# Side-chain changes in a minibinder for a bacterial Fido domain-containing protein

The starting design was a helical minibinder of 69 residues, set against a bacterial Fido domain-containing protein. All structures and binding outcomes described here were predicted computationally, not measured.

Target sequence: MNEPKWLKHNVVSHVHNLLLAEHGGPAGVRDESLLHSALDRPKNKFSYEPHCSLHEMAAAYTFGIARNHPFVDGNKRTAFVCGALFLELNGFVVTASEADTVVAMESVAAGNLDESQLADWFRSNSVDS

Starting binder sequence: SELEEMKERLYHFFIRMLEAGQKLPEDSSPSEEQLEAIDNETPEQREAAMKRNRKLARKIVKVMEKDLQ

The two are predicted to dock like this:
Amino acid sequence: MNEPKWLKHNVVSHVHNLLLAEHGGPAGVRDESLLHSALDRPKNKFSYEPHCSLHEMAAAYTFGIARNHPFVDGNKRTAFVCGALFLELNGFVVTASEADTVVAMESVAAGNLDESQLADWFRSNSVDS
Amino acid sequence: SELEEMKERLYHFFIRMLEAGQKLPEDSSPSEEQLEAIDNETPEQREAAMKRNRKLARKIVKVMEKDLQ
Repeated sequence: MNEPKWLKHNVVSHVHNLLLAEHGGPAGVRDESLLHSALDRPKNKFSYEPHCSLHEMAAAYTFGIARNHPFVDGNKRTAFVCGALFLELNGFVVTASEADTVVAMESVAAGNLDESQLADWFRSNSVDS
Repeated sequence: SELEEMKERLYHFFIRMLEAGQKLPEDSSPSEEQLEAIDNETPEQREAAMKRNRKLARKIVKVMEKDLQ
């Protein structure tokens, strides 16, 4: 496949700020190194995994941000929105209800949904646009 | 154009993300004041928040525009 359109660090920072403005919570990046690491993971998958899908790279964004916890607050919201934004940029629309999204993200946080299962979730809950 | 079409899709994406009800637990719980503010939000307060959200969505799309070209 062609190289996907990636999320830049400044875009992710704007997404985080936007979600804090609407939903509340303390501002700040807790660890910039962990943020950069999370944003590199999908690019590394693309480079080293010949069968990597867009849904797997979206899951890498979401799982990486949620797991690395780079922000003081808003990590789960930012994690989900970044995965969904990546898919939107690359021709898919996430169709999951808010309720289904909460269940999935709580499962990721609890260690009950791994990255591969999250990729399957994105695949089942998105459509080609 | 393809560029203008993508910008429109992204704008509506961000509006959807902001306007979706938010029940995801985060690292901090809402304060009593935040919960009371939500319960007591006036139509004028909601309209101001929507105007802010539209402005923020346009800003993010503008930041992303050079990457879409």

The binder's first helix laid F13, F14 and M17 on a hydrophobic target patch that included F80, V81 and L85, while its R9 and R16 paired with target E88. The following loop ran past target K76 and R77, and the third helix rested on target H14, L18 and E22. Each round altered the running best and was compared with it.

## Round 1: R16I, L24I and P25Y

R16I, L24I and P25Y underperformed the starting design in silico. Isoleucine at 16 could not keep the salt bridge to target E88, and tyrosine at 25 left target E106, although binder I24 now reached it.

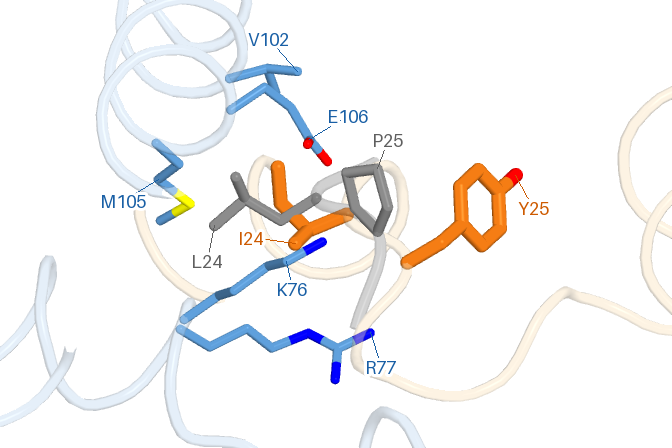
L24I and P25Y near target K76, R77 and E106, with old side chains gray, new ones orange and target residues blue. Only one of the repeated predictions is pictured each time, with dashes for its possible hydrogen bonds; the text goes by what most predictions agree on, which may be fewer bonds.

## Round 2: A20R and N53Q

A20R with N53Q was expected to help binding and became the running best. Alanine had only grazed the target, whereas the long arginine lay against target F80 and hydrogen-bonded to T101 and the backbone of A96 and S97. Binder Q53 kept its hydrogen bond to target E22 and added packing. Either change could have contributed.

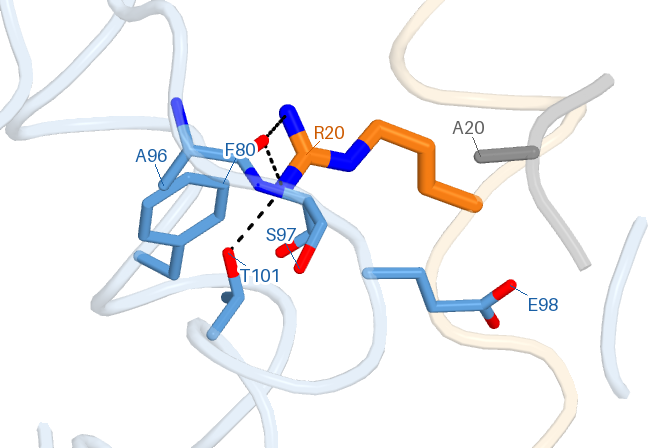
A20R beside target F80, A96, S97 and T101.

## Round 3: R16I, P25Y and E26S

In silico, R16I, P25Y and E26S made no clear difference and were not kept. The salt bridges to target E88 from position 16 and to target R77 from position 26 both disappeared. New hydrogen bonds from binder D27 to target N75 may have compensated.

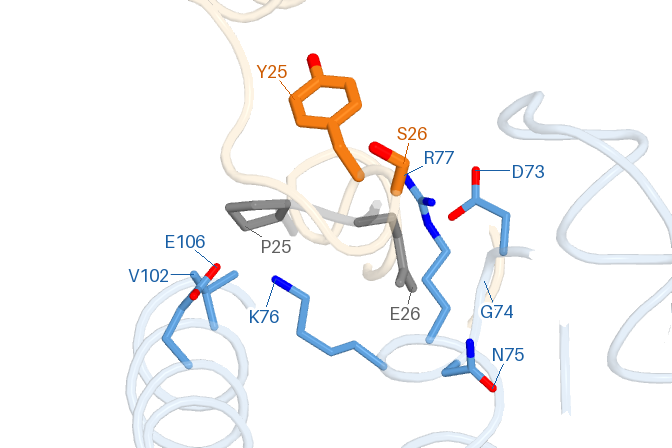
E26S and P25Y near target D73, K76 and R77.

## Round 4: F13Y, R16M and D27E

F13Y, R16M and D27E underperformed severely in silico. No reliable complex emerged, so contacts could not explain the result. Tyrosine may have brought an unwelcome hydroxyl to the hydrophobic surface around target A84 and L85.

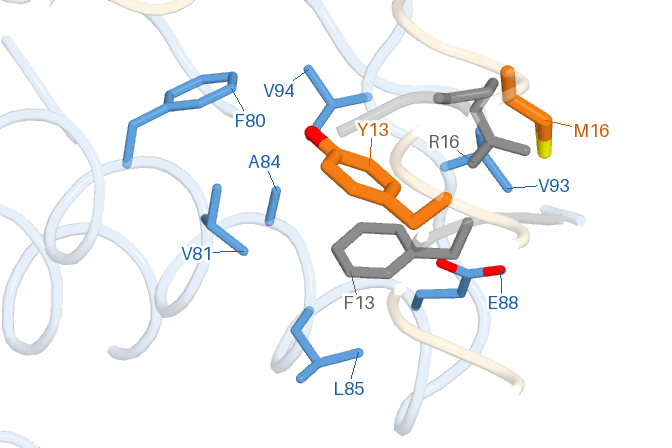
F13Y and R16M with target A84, L85 and E88.

## Round 5: G21A, L24I and Q34A

The design carrying G21A, L24I and Q34A outperformed the running best in silico and replaced it. Alanine's methyl group added packing on target R77 while preserving the backbone hydrogen bond. Binder I24 exchanged target V102 for F80 and T101, and position 34 made no lasting contact before or after. Since L24I had also appeared in the first round's setback, its own value remained uncertain.

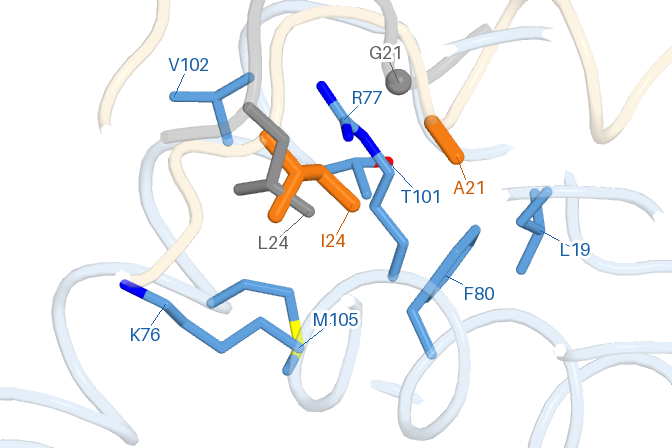
L24I and G21A near target R77, F80 and T101.

## Round 6: L10S, P30K and L68I

Together, L10S, P30K and L68I were expected to hurt binding. The small, polar serine gave up leucine's packing on target L89, and binder R9 lost hydrogen bonds nearby. The other two positions had scarcely met the target, making the helix change the likelier cause.

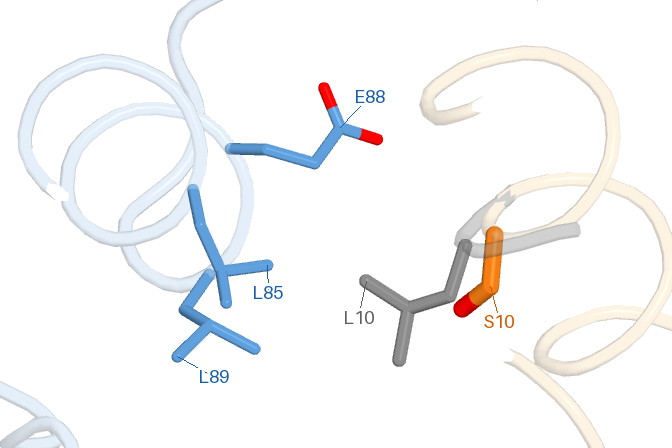
L10S beside target L85, E88 and L89.

## Round 7: R20L, Q22F and I24F

R20L, Q22F and I24F also underperformed in silico. Leucine at 20 lost target F80 and could not hydrogen-bond to the A96 backbone. Binder F22 gave up bonds to target R77 and E98, and F24 lost its backbone bond to target R77. Polar anchoring had apparently been traded for less useful hydrophobic contact.

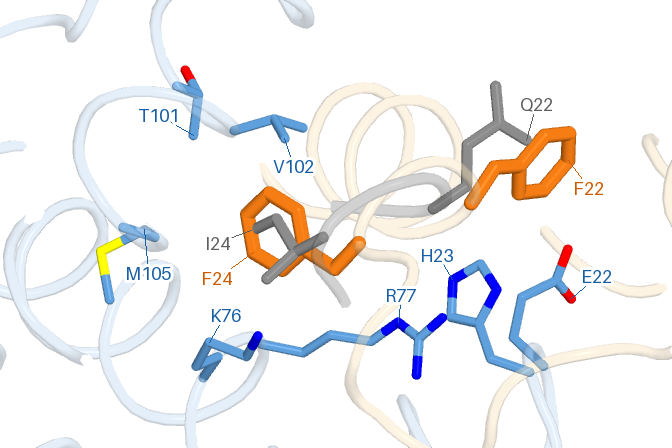
I24F and Q22F near target H23, R77 and M105.

## Round 8: L18S, E26A and L56W

Introducing L18S, E26A and L56W was expected to hurt considerably. Serine lost the packing on target L18 and E22, and alanine barely reached target K76 and R77. The bulky tryptophan shifted from target A21 and E22 toward N17, and binder R52 lost its salt bridge to target E22.

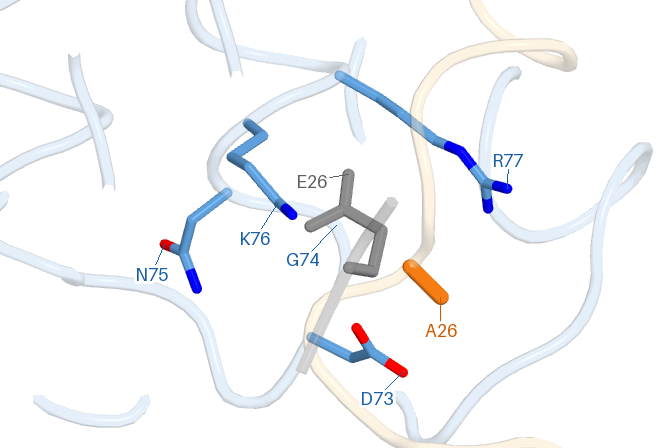
E26A beside target G74, K76 and R77.

## Round 9: R9P, L10V and R52S

With R9P, L10V and R52S, the design underperformed by a wide margin in silico, and its placement was too uncertain to interpret. The changes removed arginines that had paired with target E88 and E22, and proline may also have disrupted the binder's first helix.

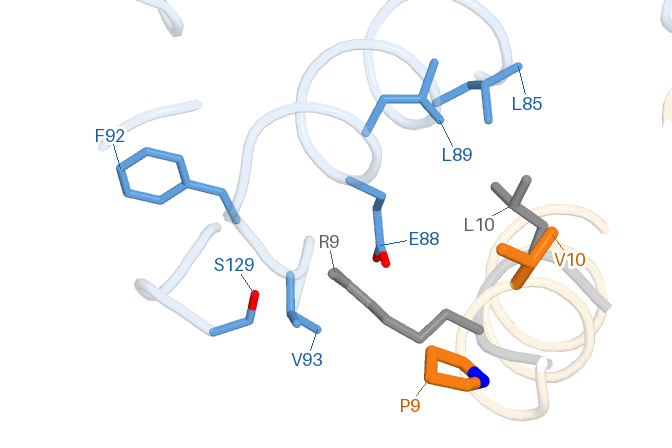
R9P and L10V near target E88, L89 and S129.

## Round 10: D27P and L56R

D27P and L56R were expected to hurt. The contacts did not explain this: proline removed a negative charge near target D73, and arginine kept leucine's packing while adding a salt bridge to target E22.

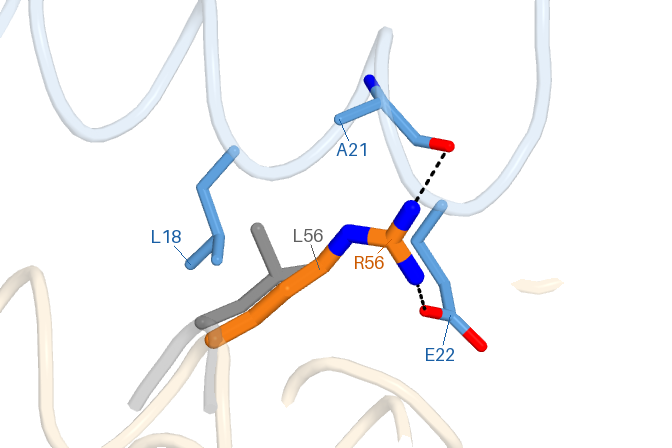
L56R beside target L18, A21 and E22.

## Round 11: L18S, E26I and D67S

L18S, E26I and D67S roughly matched the running best in silico and were not adopted. Binder S18 still touched target L18, and S67 hydrogen-bonded to target K8. Isoleucine at 26 lost the bonds to the target backbone but also the repulsion from target D73. Evidently L18S alone did not account for the eighth round's large decline.

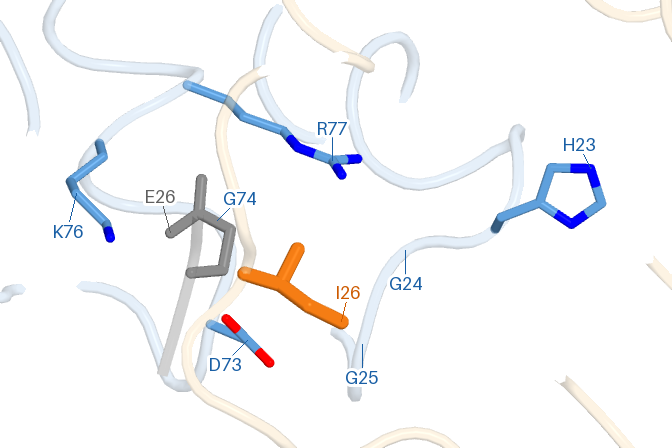
E26I near target G24, D73 and R77.

## Round 12: L56H and D67S

The pair L56H and D67S underperformed in silico. Histidine kept target L18 but lost A21 and E22, while serine still met target K8. Because D67S had just been tolerated, the loss of leucine at 56 seemed the likelier cause.

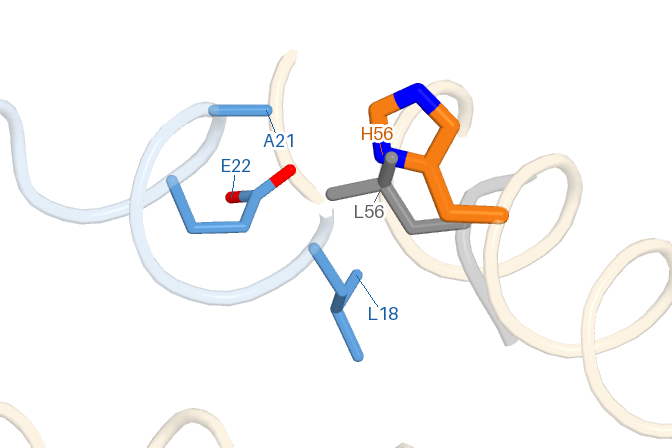
L56H beside target L18, A21 and E22.

## Round 13: Q22F, E26V and D27N

Q22F, E26V and D27N were expected to hurt binding. Phenylalanine found new packing on target R77, F80 and T101, but binder A21 lost its hold on target R77, perhaps through crowding. Valine at 26 no longer bonded to the target backbone, and binder N27 made no stable contact.

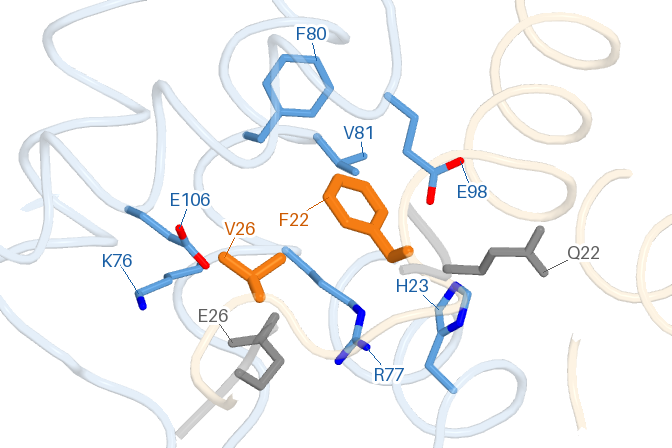
E26V and Q22F near target K76, R77 and F80, with the old binder laid onto the new pose.

## Round 14: R20I, K23I and R52Y

Combining R20I, K23I and R52Y produced a design that underperformed in silico. Binder I20 kept target F80 but lost the bond to the A96 backbone, and Y52 forfeited the salt bridge to target E22. Added packing of binder I23 on target V102 apparently could not compensate.

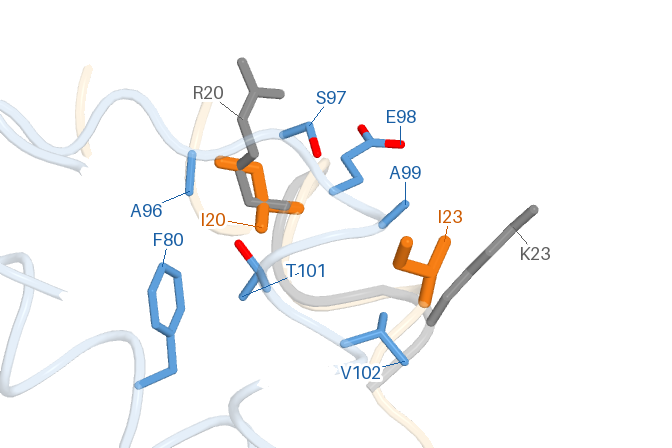
R20I and K23I near target F80, A96, E98 and V102.

## Round 15: E19Y and A21E

E19Y with A21E was expected to hurt greatly. Tyrosine removed a negative charge near target E98 but hardly made contact. Glutamate at 21 lost the backbone bond to target R77 and pressed against target L19 and V81, probably a poor, nonpolar setting for a carboxylate.

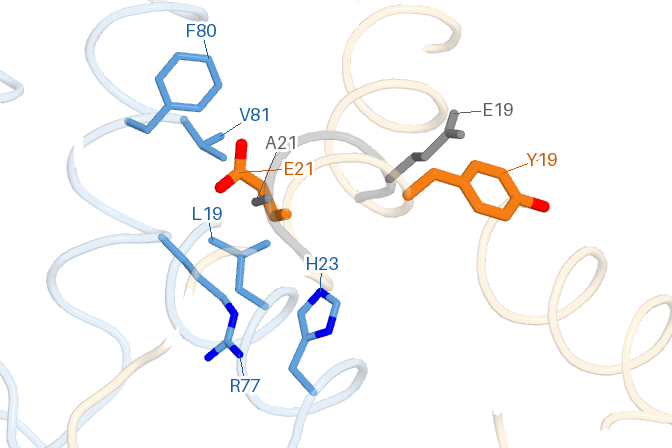
A21E and E19Y, with target L19, R77 and V81.

## Round 16: R20T and I60T

The changes R20T and I60T underperformed in silico. The short threonine at 20 reached neither target F80 nor A96. At 60, threonine gained a hydrogen bond to target H14 but surrendered hydrophobic packing on target V15 and L18.

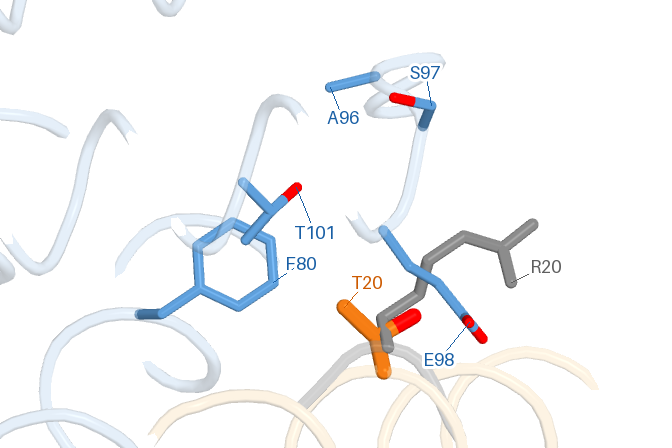
R20T beside target F80, A96 and T101.

## Round 17: L18F, E19Q and P30S

L18F, E19Q and P30S were expected to help, and this design became the running best. Phenylalanine settled on target L19 and V81, nonpolar partners suited to its ring, and binder M17 moved onto target A84 and V94. Glutamine removed the like charge near target E98, while binder S30 made no lasting contact. The gain could not be assigned to one change.

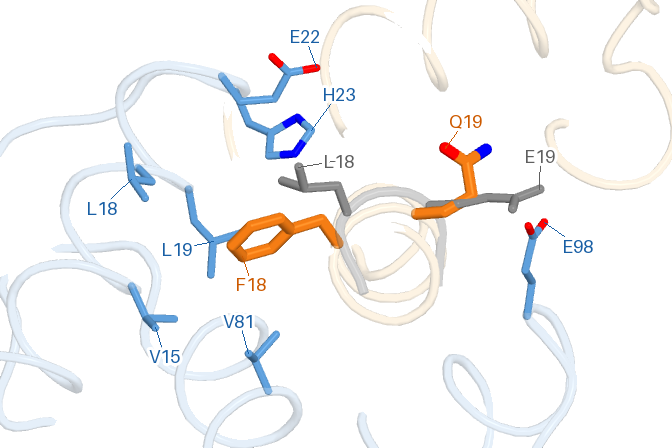
L18F and E19Q near target L19, V81 and E98.

## Round 18: F13Q, P25V and S31E

In silico, F13Q, P25V and S31E underperformed badly. Glutamine hydrogen-bonded to target E88 but abandoned A84 and L85, probably leaving that hydrophobic surface poorly covered. Binder V25 lost target E106, and E31 placed a negative charge against that same glutamate.

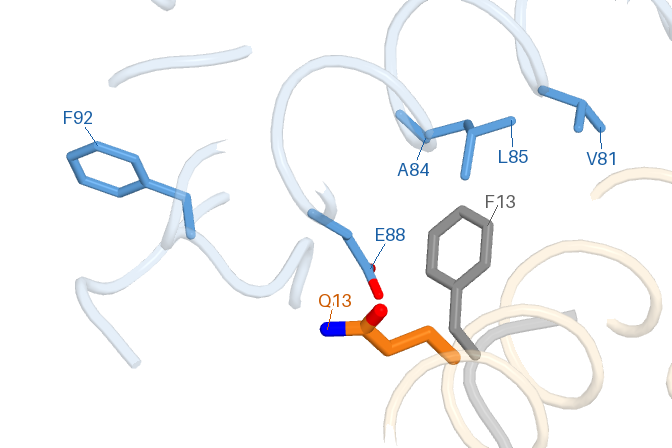
F13Q beside target A84, L85 and E88.

## The final design

The best design came from round 17 and carried L18F, E19Q, A20R, G21A, L24I, P30S, Q34A and N53Q. It far outperformed the start in silico, with a confidently predicted interface.

Final binder sequence: SELEEMKERLYHFFIRMFQRAQKIPEDSSSSEEALEAIDNETPEQREAAMKRQRKLARKIVKVMEKDLQ

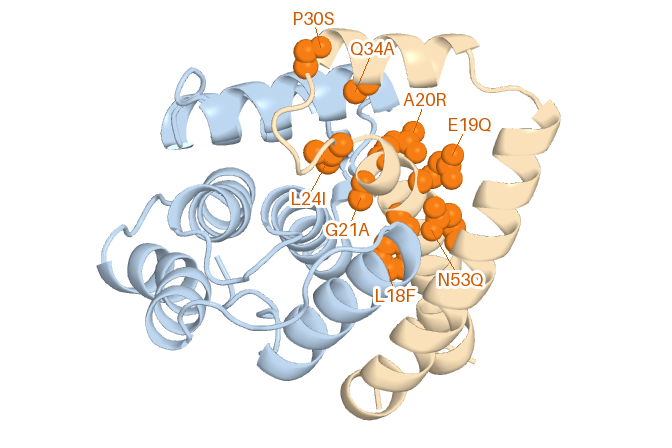
The final complex, with the target pale blue, the binder pale orange and side chains that differ from the start as orange spheres.

## What the target wants from a binder

The predictions favored a hydrophobic core of binder F13, F14, M17 and F18 over target L19, F80, V81, A84 and L85. Beside it, they favored a small alanine at binder position 21 against target R77, and an aliphatic residue at 24 reaching target M105. On the third helix, binder L56, I60 and M64 supplied further nonpolar packing.

Around this core, the favored side chains were long and basic: binder R20 bonding to the backbone of target A96, R9 pairing with target E88, and R52 with target E22. Binder R16 and E26 appeared more replaceable.

Because changes always came in groups, the cautions remained inferences. The predictions argued against polar replacements at binder positions 13 and 60, glutamate at 21, phenylalanine at 22, shorter uncharged residues at 20, and tryptophan, histidine or arginine at 56.